Interviewer: What is the target, and where does the binder sit?

Designer: It is a C_GCAxxG_C_C family protein from the Cyanobacteriota/Melainabacteria group. A 63-residue minibinder lays two helices across a site of helices and loops rich in arginine and lysine. Every structure here is a computed model, and every outcome a prediction drawn from such models, not a measurement.

Interviewer: The target sequence is: MHHQKAKNIFLGRDGEIRGNCAEAVLRAFKDTMGVEENLLALAKGHGGGRAPEGYCGAYYVAKLLIEKYCCLEKTQEFEQYFKELASSLKCNEIRQARKLSCVGCVEKAAEFIATARTNKMRAQLPNLS

The starting binder, our first parent sequence, is: QSPMERLFATEDREWPRMQRRLARLRQQAAEDGSPEARAAVEAQMKANERFDALLSERMEELQ

Structure prediction before any mutation:
Amino acid sequence: MHHQKAKNIFLGRDGEIRGNCAEAVLRAFKDTMGVEENLLALAKGHGGGRAPEGYCGAYYVAKLLIEKYCCLEKTQEFEQYFKELASSLKCNEIRQARKLSCVGCVEKAAEFIATARTNKMRAQLPNLS
Amino acid sequence: QSPMERLFATEDREWPRMQRRLARLRQQAAEDGSPEARAAVEAQMKANERFDALLSERMEELQ
């Protein structure tokens, strides 16, 4: 659901206005997470390796979403998840490794956010032993 | 040479050029400050973003 919307925004499919990799991730969650305008504005400048220190834009904004709207402890989990799939957090290194395309980075980042939210909701239910 | 290998060769050739061009235009805009210099940066940013999307779409078609 969210990962498909992010992919469609990145590719400009299904009537979506094309966005960069950072915009695609944030816009996919805008309605369901209430993404603040300052975060959306930040995404405009962070596509194509323009995130701070050369980070992948999809990774960078997904980390910000997790920190702000999920839980801080999931950011370390996300970092390991993303590194395993893409080989690196840095845009140029990801491209050279060829394990994950730019749209793959968008898709997998969105998948993690959606899963992290679902797991948080389930963890708030009483545990039975 | 497979279609995927040709796609990688295209990326290897074009992406560094596009990144250097963007960096050069950004430096010029910082020094010049004119609306024309800022527009050139914006145009190159959009071109780089279109290249990313096109390359990704072709990679998915080949998988």

The first trial is Asp12Pro, in binder helix 1, where the aspartate forms a salt bridge with target Arg98. How is the predicted favourability of binding affected?

Designer: It goes down sharply, and the model finds no reliable placement for the binder. Proline removes the charge and lacks the backbone hydrogen a helix needs, so both the bridge and the helix probably suffer.

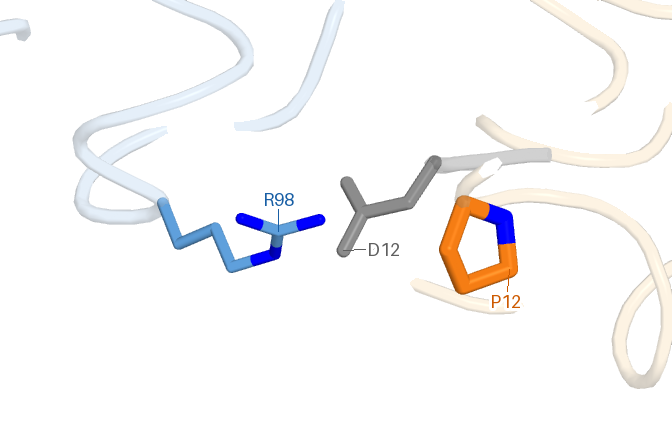
Asp12Pro laid onto the parent's pose near target Arg98, with the old side chain gray, the new one orange and the target blue. Here and below, any dashes link polar atoms that lie close in one sampled model; only those that persist from model to model count as bonds in the text.

Interviewer: Binder Glu11 pairs with target Arg95 and Arg98, while Phe51 in helix 2 has no steady partner. Would you expect Glu11Leu + Phe51Asp to bind more strongly or weakly?

Designer: More weakly, with a pose too uncertain to read. Losing the salt bridges could be responsible, as could a charge where phenylalanine may support the binder's fold.

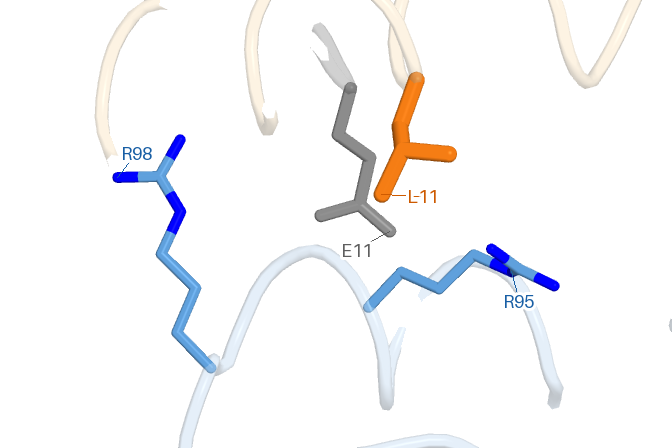
Glu11Leu with target Arg95 and Arg98.

Interviewer: Asp12Ala + Ala53Ser changes the aspartate paired with target Arg98 and a helix 2 alanine resting against target Arg18. Is the prediction better, worse or a tie?

Designer: Worse, again without a trustworthy pose. Alanine suits helices, so I suspect the missing charge, though the serine may contribute.

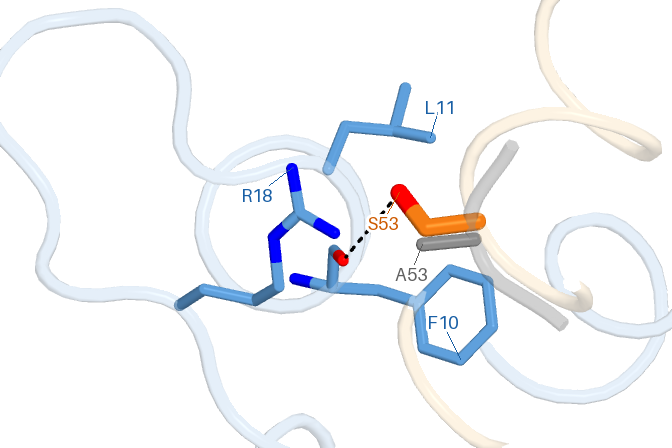
Ala53Ser with target Phe10, Leu11 and Arg18.

Interviewer: What does Ala53Leu alone, at that spot against target Arg18, do to predicted binding?

Designer: It is essentially unaffected, so the parent sequence stays. Leucine reaches target Leu11 as well as Arg18, but binder Asp52 leaves target Cys102, and binder Ser56 loses its hydrogen bond to the target's Val103 backbone. Gains and losses may cancel.

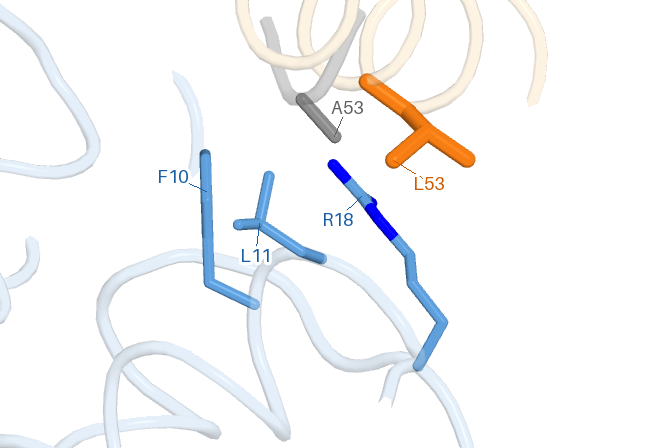
Ala53Leu with target Phe10, Leu11 and Arg18.

Interviewer: Trp15 in helix 1 lies against target Gly48 and Arg95. Would you call Trp15Tyr a stronger or weaker binder?

Designer: Neither; it is predicted to be comparable, and is not kept. Tyrosine still meets target Arg95 and hydrogen bonds to the Gly48 backbone, so another aromatic ring seems adequate. That holds although binder Glu49 loses its bridge to target Arg50, and binder Asp52 its contact with target Cys102.

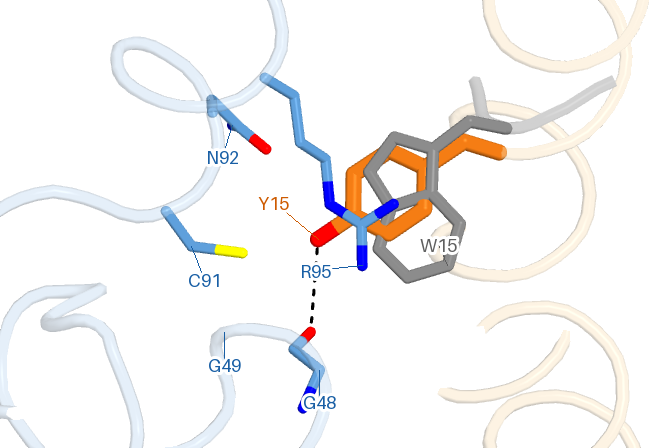
Trp15Tyr with target Gly48, Asn92 and Arg95.

Interviewer: Met45 in helix 2 leans on target Arg50. How would you tag the prediction for Met45Glu?

Designer: A tie, so methionine stays. The glutamate finds no lasting partner, and the bridge from binder Glu49 to target Arg50 disappears. Simply putting an acid near an arginine appears insufficient.

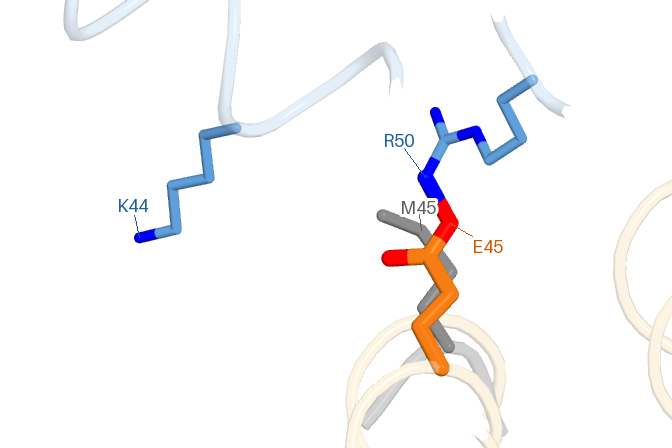
Met45Glu with target Lys44 and Arg50.

Interviewer: Glu49 in helix 2 touches and hydrogen bonds to target Asn20 and pairs with target Arg50, while lying near target Glu23. How does Glu49Asp affect the computed favourability of binding?

Designer: It goes up, and this becomes the parent sequence. Aspartate keeps both partners but, being one carbon shorter, no longer approaches target Glu23, which probably eases repulsion between the acids. Binder Glu57 also gains a bridge to target Arg18, while binder Asp52 slips off target Cys102.

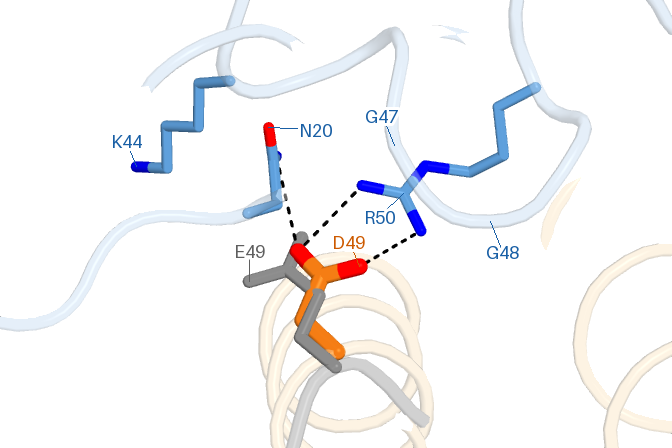
Glu49Asp with target Asn20, Lys44 and Arg50.

Interviewer: Leu22Trp + Asp49Trp replaces a helix 1 leucine touching target Arg50 and the aspartate holding target Asn20 and Arg50. Stronger or weaker in the model?

Designer: Weaker. Binder Trp22 still touches target Arg50, and Trp49 spreads over target Gly19, Asn20 and Glu23, without the aspartate's hydrogen bond or salt bridge. Losing those is a plausible cause, but other contacts shift too, and neither change is isolated.

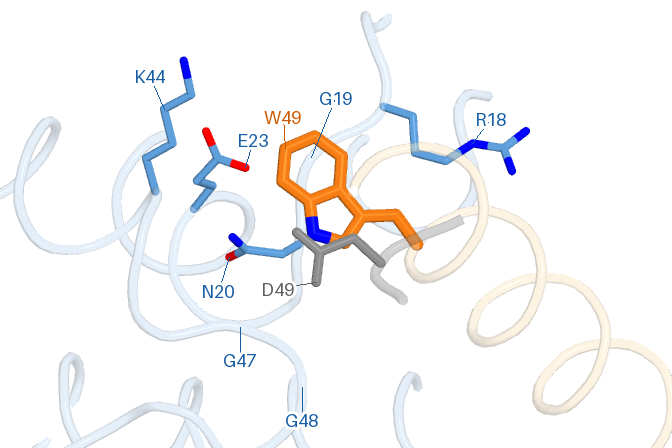
Asp49Trp with target Gly19, Asn20 and Glu23.

Interviewer: Binder Trp15 now hydrogen bonds to target Asn92, besides touching Gly48 and Arg95. Is Trp15Lys predicted to be better, worse or tied?

Designer: Tied, and tryptophan stays. Lysine retains only the target Arg95 contact. Elsewhere, binder Ala53 reaches target Phe10, and binder Glu57 releases target Arg18. Position 15 seems tolerant, given that tyrosine also ties.

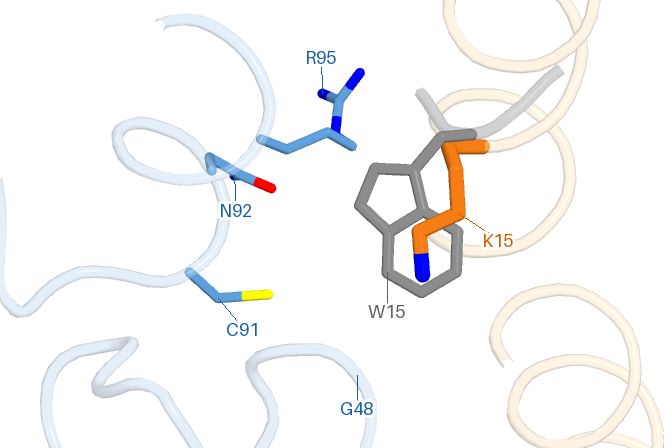
Trp15Lys with target Gly48, Asn92 and Arg95.

Interviewer: Glu11Ile + Ala53Tyr changes the acid bridging target Arg95 and Arg98 and the alanine beside target Arg18. What happens to predicted favourability?

Designer: It goes down. Isoleucine makes no stable contact, while tyrosine touches target Leu11 and Arg18. Leucine at 53 makes those same contacts and ties, so I suspect the lost bridges, although tyrosine's bulk could also matter.

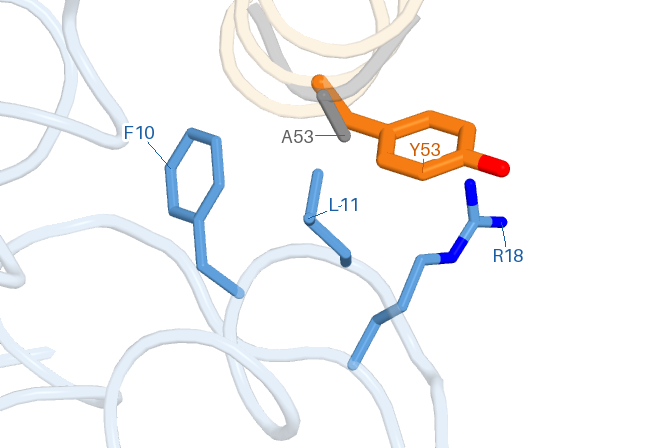
Ala53Tyr with target Phe10, Leu11 and Arg18.

Interviewer: Met59, near the end of helix 2, only grazes target Ser101. Would Met59Trp give a stronger or weaker binder?

Designer: Much stronger, by prediction, and it joins the parent sequence. Tryptophan lies against target Arg98, Leu100 and Ser101, so its broad ring probably covers loop surface that methionine leaves exposed. Binder Ser56 gains a hydrogen bond to the target's Cys102 backbone, binder Glu57 switches from target Arg18 to Arg13, and binder Trp15 loses its bond to target Asn92.

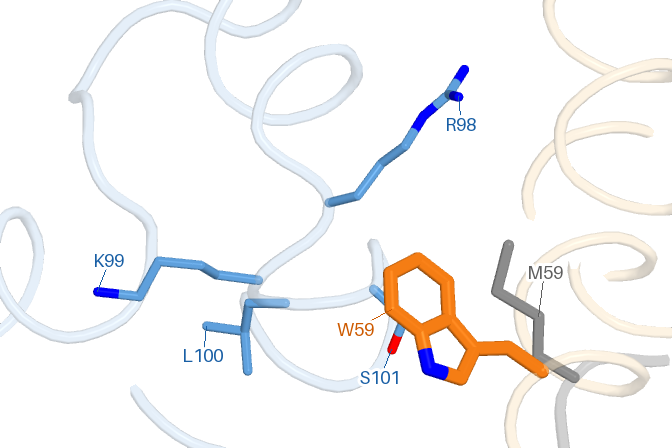
Met59Trp with target Arg98, Leu100 and Ser101.

Interviewer: Binder Asp49 holds target Asn20 and Arg50, and Glu57 in helix 2 pairs with target Arg13. Which tag does the model give Asp49Glu + Glu57Tyr?

Designer: Worse. Glutamate keeps the aspartate's partners but again approaches target Glu23, while tyrosine gives up the salt bridge and merely brushes target Leu11. The earlier comparison at 49 suggests that glutamate contributes; the tyrosine's share is unclear.

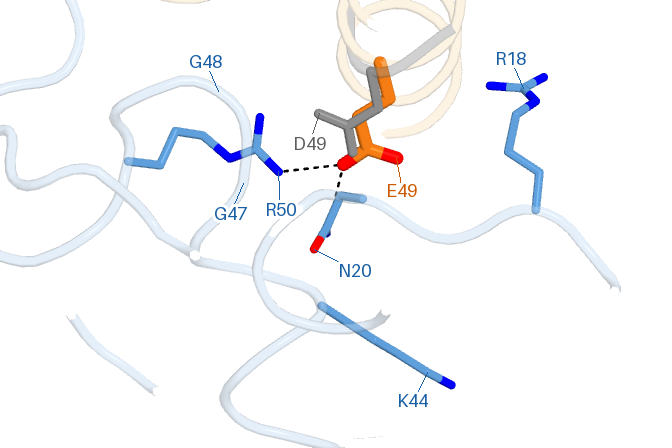
Asp49Glu with target Arg18, Asn20 and Arg50.

Interviewer: Asn48 in helix 2 has only glancing contact with target Arg50. How does Asn48Tyr affect modelled favourability?

Designer: It falls. Tyrosine rests on target Gly48 and hydrogen bonds to its backbone, and the binder gains packing against target Phe10 and Leu11. However, binder Asp49 and Ser56 lose their hydrogen bonds to target Asn20 and Cys102, respectively. Accommodating the ring may disturb more valuable interactions.

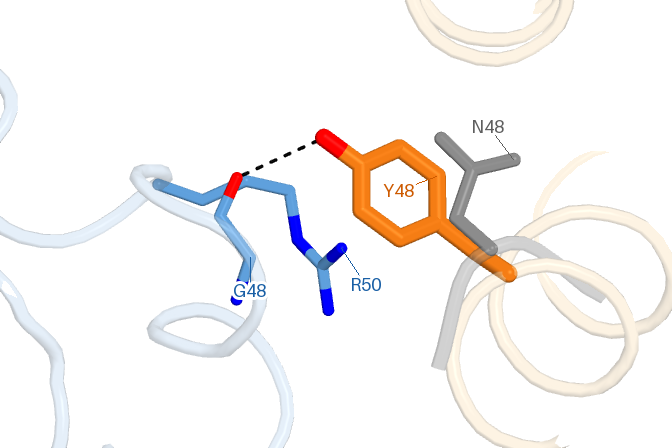
Asn48Tyr with target Gly48 and Arg50.

Interviewer: In helix 2, Lys46 has no regular target partner, and Asp52 pairs with target Arg95. Would you expect stronger or weaker binding from Lys46Glu + Asp52Thr?

Designer: Stronger, and both changes enter the parent sequence. Glu46 forms a salt bridge with target Arg18, while Thr52 hydrogen bonds to target Arg95 and nestles against it and Cys102. Binder Trp15 also regains its bond to target Asn92. The charge reversal plausibly suits this basic surface, and threonine offers both a hydroxyl and a methyl group, but neither change can be credited alone.

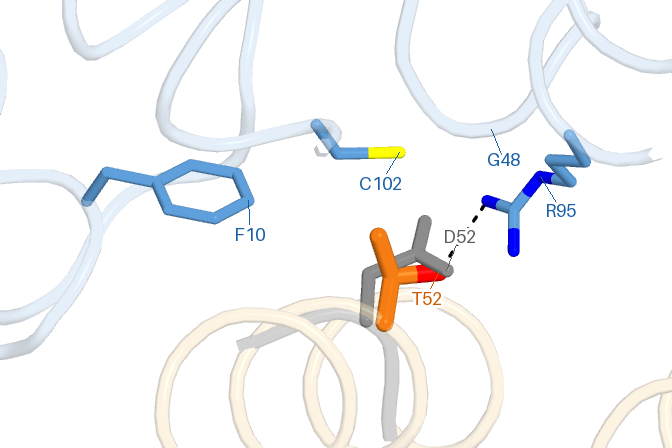
Asp52Thr with target Phe10, Arg95 and Cys102.

Interviewer: Asp49Tyr changes the binder's link to target Asn20 and Arg50. Is the prediction better, worse or a tie?

Designer: Worse. Tyrosine touches target Phe10, Arg18, Gly19 and Asn20 and hydrogen bonds to the Phe10 backbone, but forfeits the Asn20 hydrogen bond and the Arg50 bridge. Wider contact apparently cannot replace a short, well-placed acid.

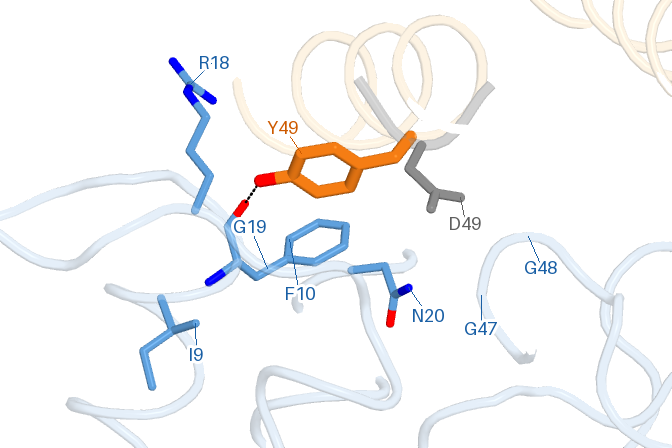
Asp49Tyr with target Phe10, Arg18, Gly19 and Asn20.

Interviewer: Gln19 in helix 1 hydrogen bonds to target Asn92, and binder Glu57 pairs with target Arg13. How does Gln19Thr + Glu57Asp affect predicted favourability?

Designer: It is about the same, so neither is kept. Binder Thr19 has no steady partner, and Thr52 stops packing against target Arg95, but Asp57 keeps the bridge and adds contact with target Leu11. These effects may be small or may offset each other.

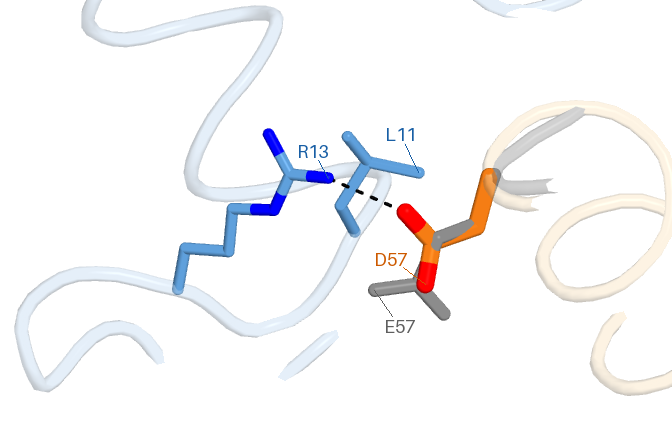
Glu57Asp with target Leu11 and Arg13.

Interviewer: Which design ranks best overall?

Designer: The one carrying Lys46Glu + Glu49Asp + Asp52Thr + Met59Trp. It is predicted to bind far better than the start, and its interface is modelled with confidence. Its sequence is: QSPMERLFATEDREWPRMQRRLARLRQQAAEDGSPEARAAVEAQMEANDRFTALLSERWEELQ

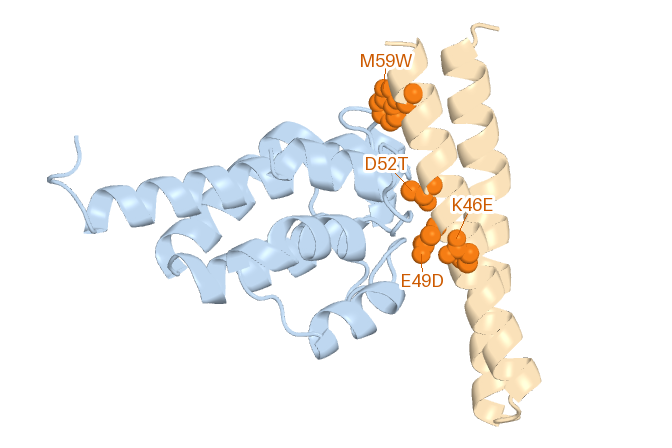
The whole final complex, with the target pale blue, the binder pale orange and the side chains that differ from the start as orange spheres.

Interviewer: What does this target want from a binder?

Designer: The predictions favour acids placed where they can reach its basic residues. In the best design, binder Glu11 and Asp12 meet target Arg95 and Arg98, while binder Glu42, Glu46, Glu57 and Glu60 engage target Lys44, Arg18, Arg13 and Lys7.

The clearest preferences are tryptophan at binder position 59, covering the target loop around Leu100, and aspartate at 49, holding target Asn20 and Arg50 while staying clear of Glu23. An acid at 46 and a small, polar threonine at 52 are favoured as a pair. Position 15 tolerates tyrosine or lysine, and 53 tolerates leucine.

The predictions argue against proline at 12, large aromatic rings at 49 and tyrosine at 48. Less certainly, because other effects are mixed in, they discourage removing the acids at 11, 12 and 57. Added bulk seems most useful where it covers open surface while preserving the polar contacts at 49.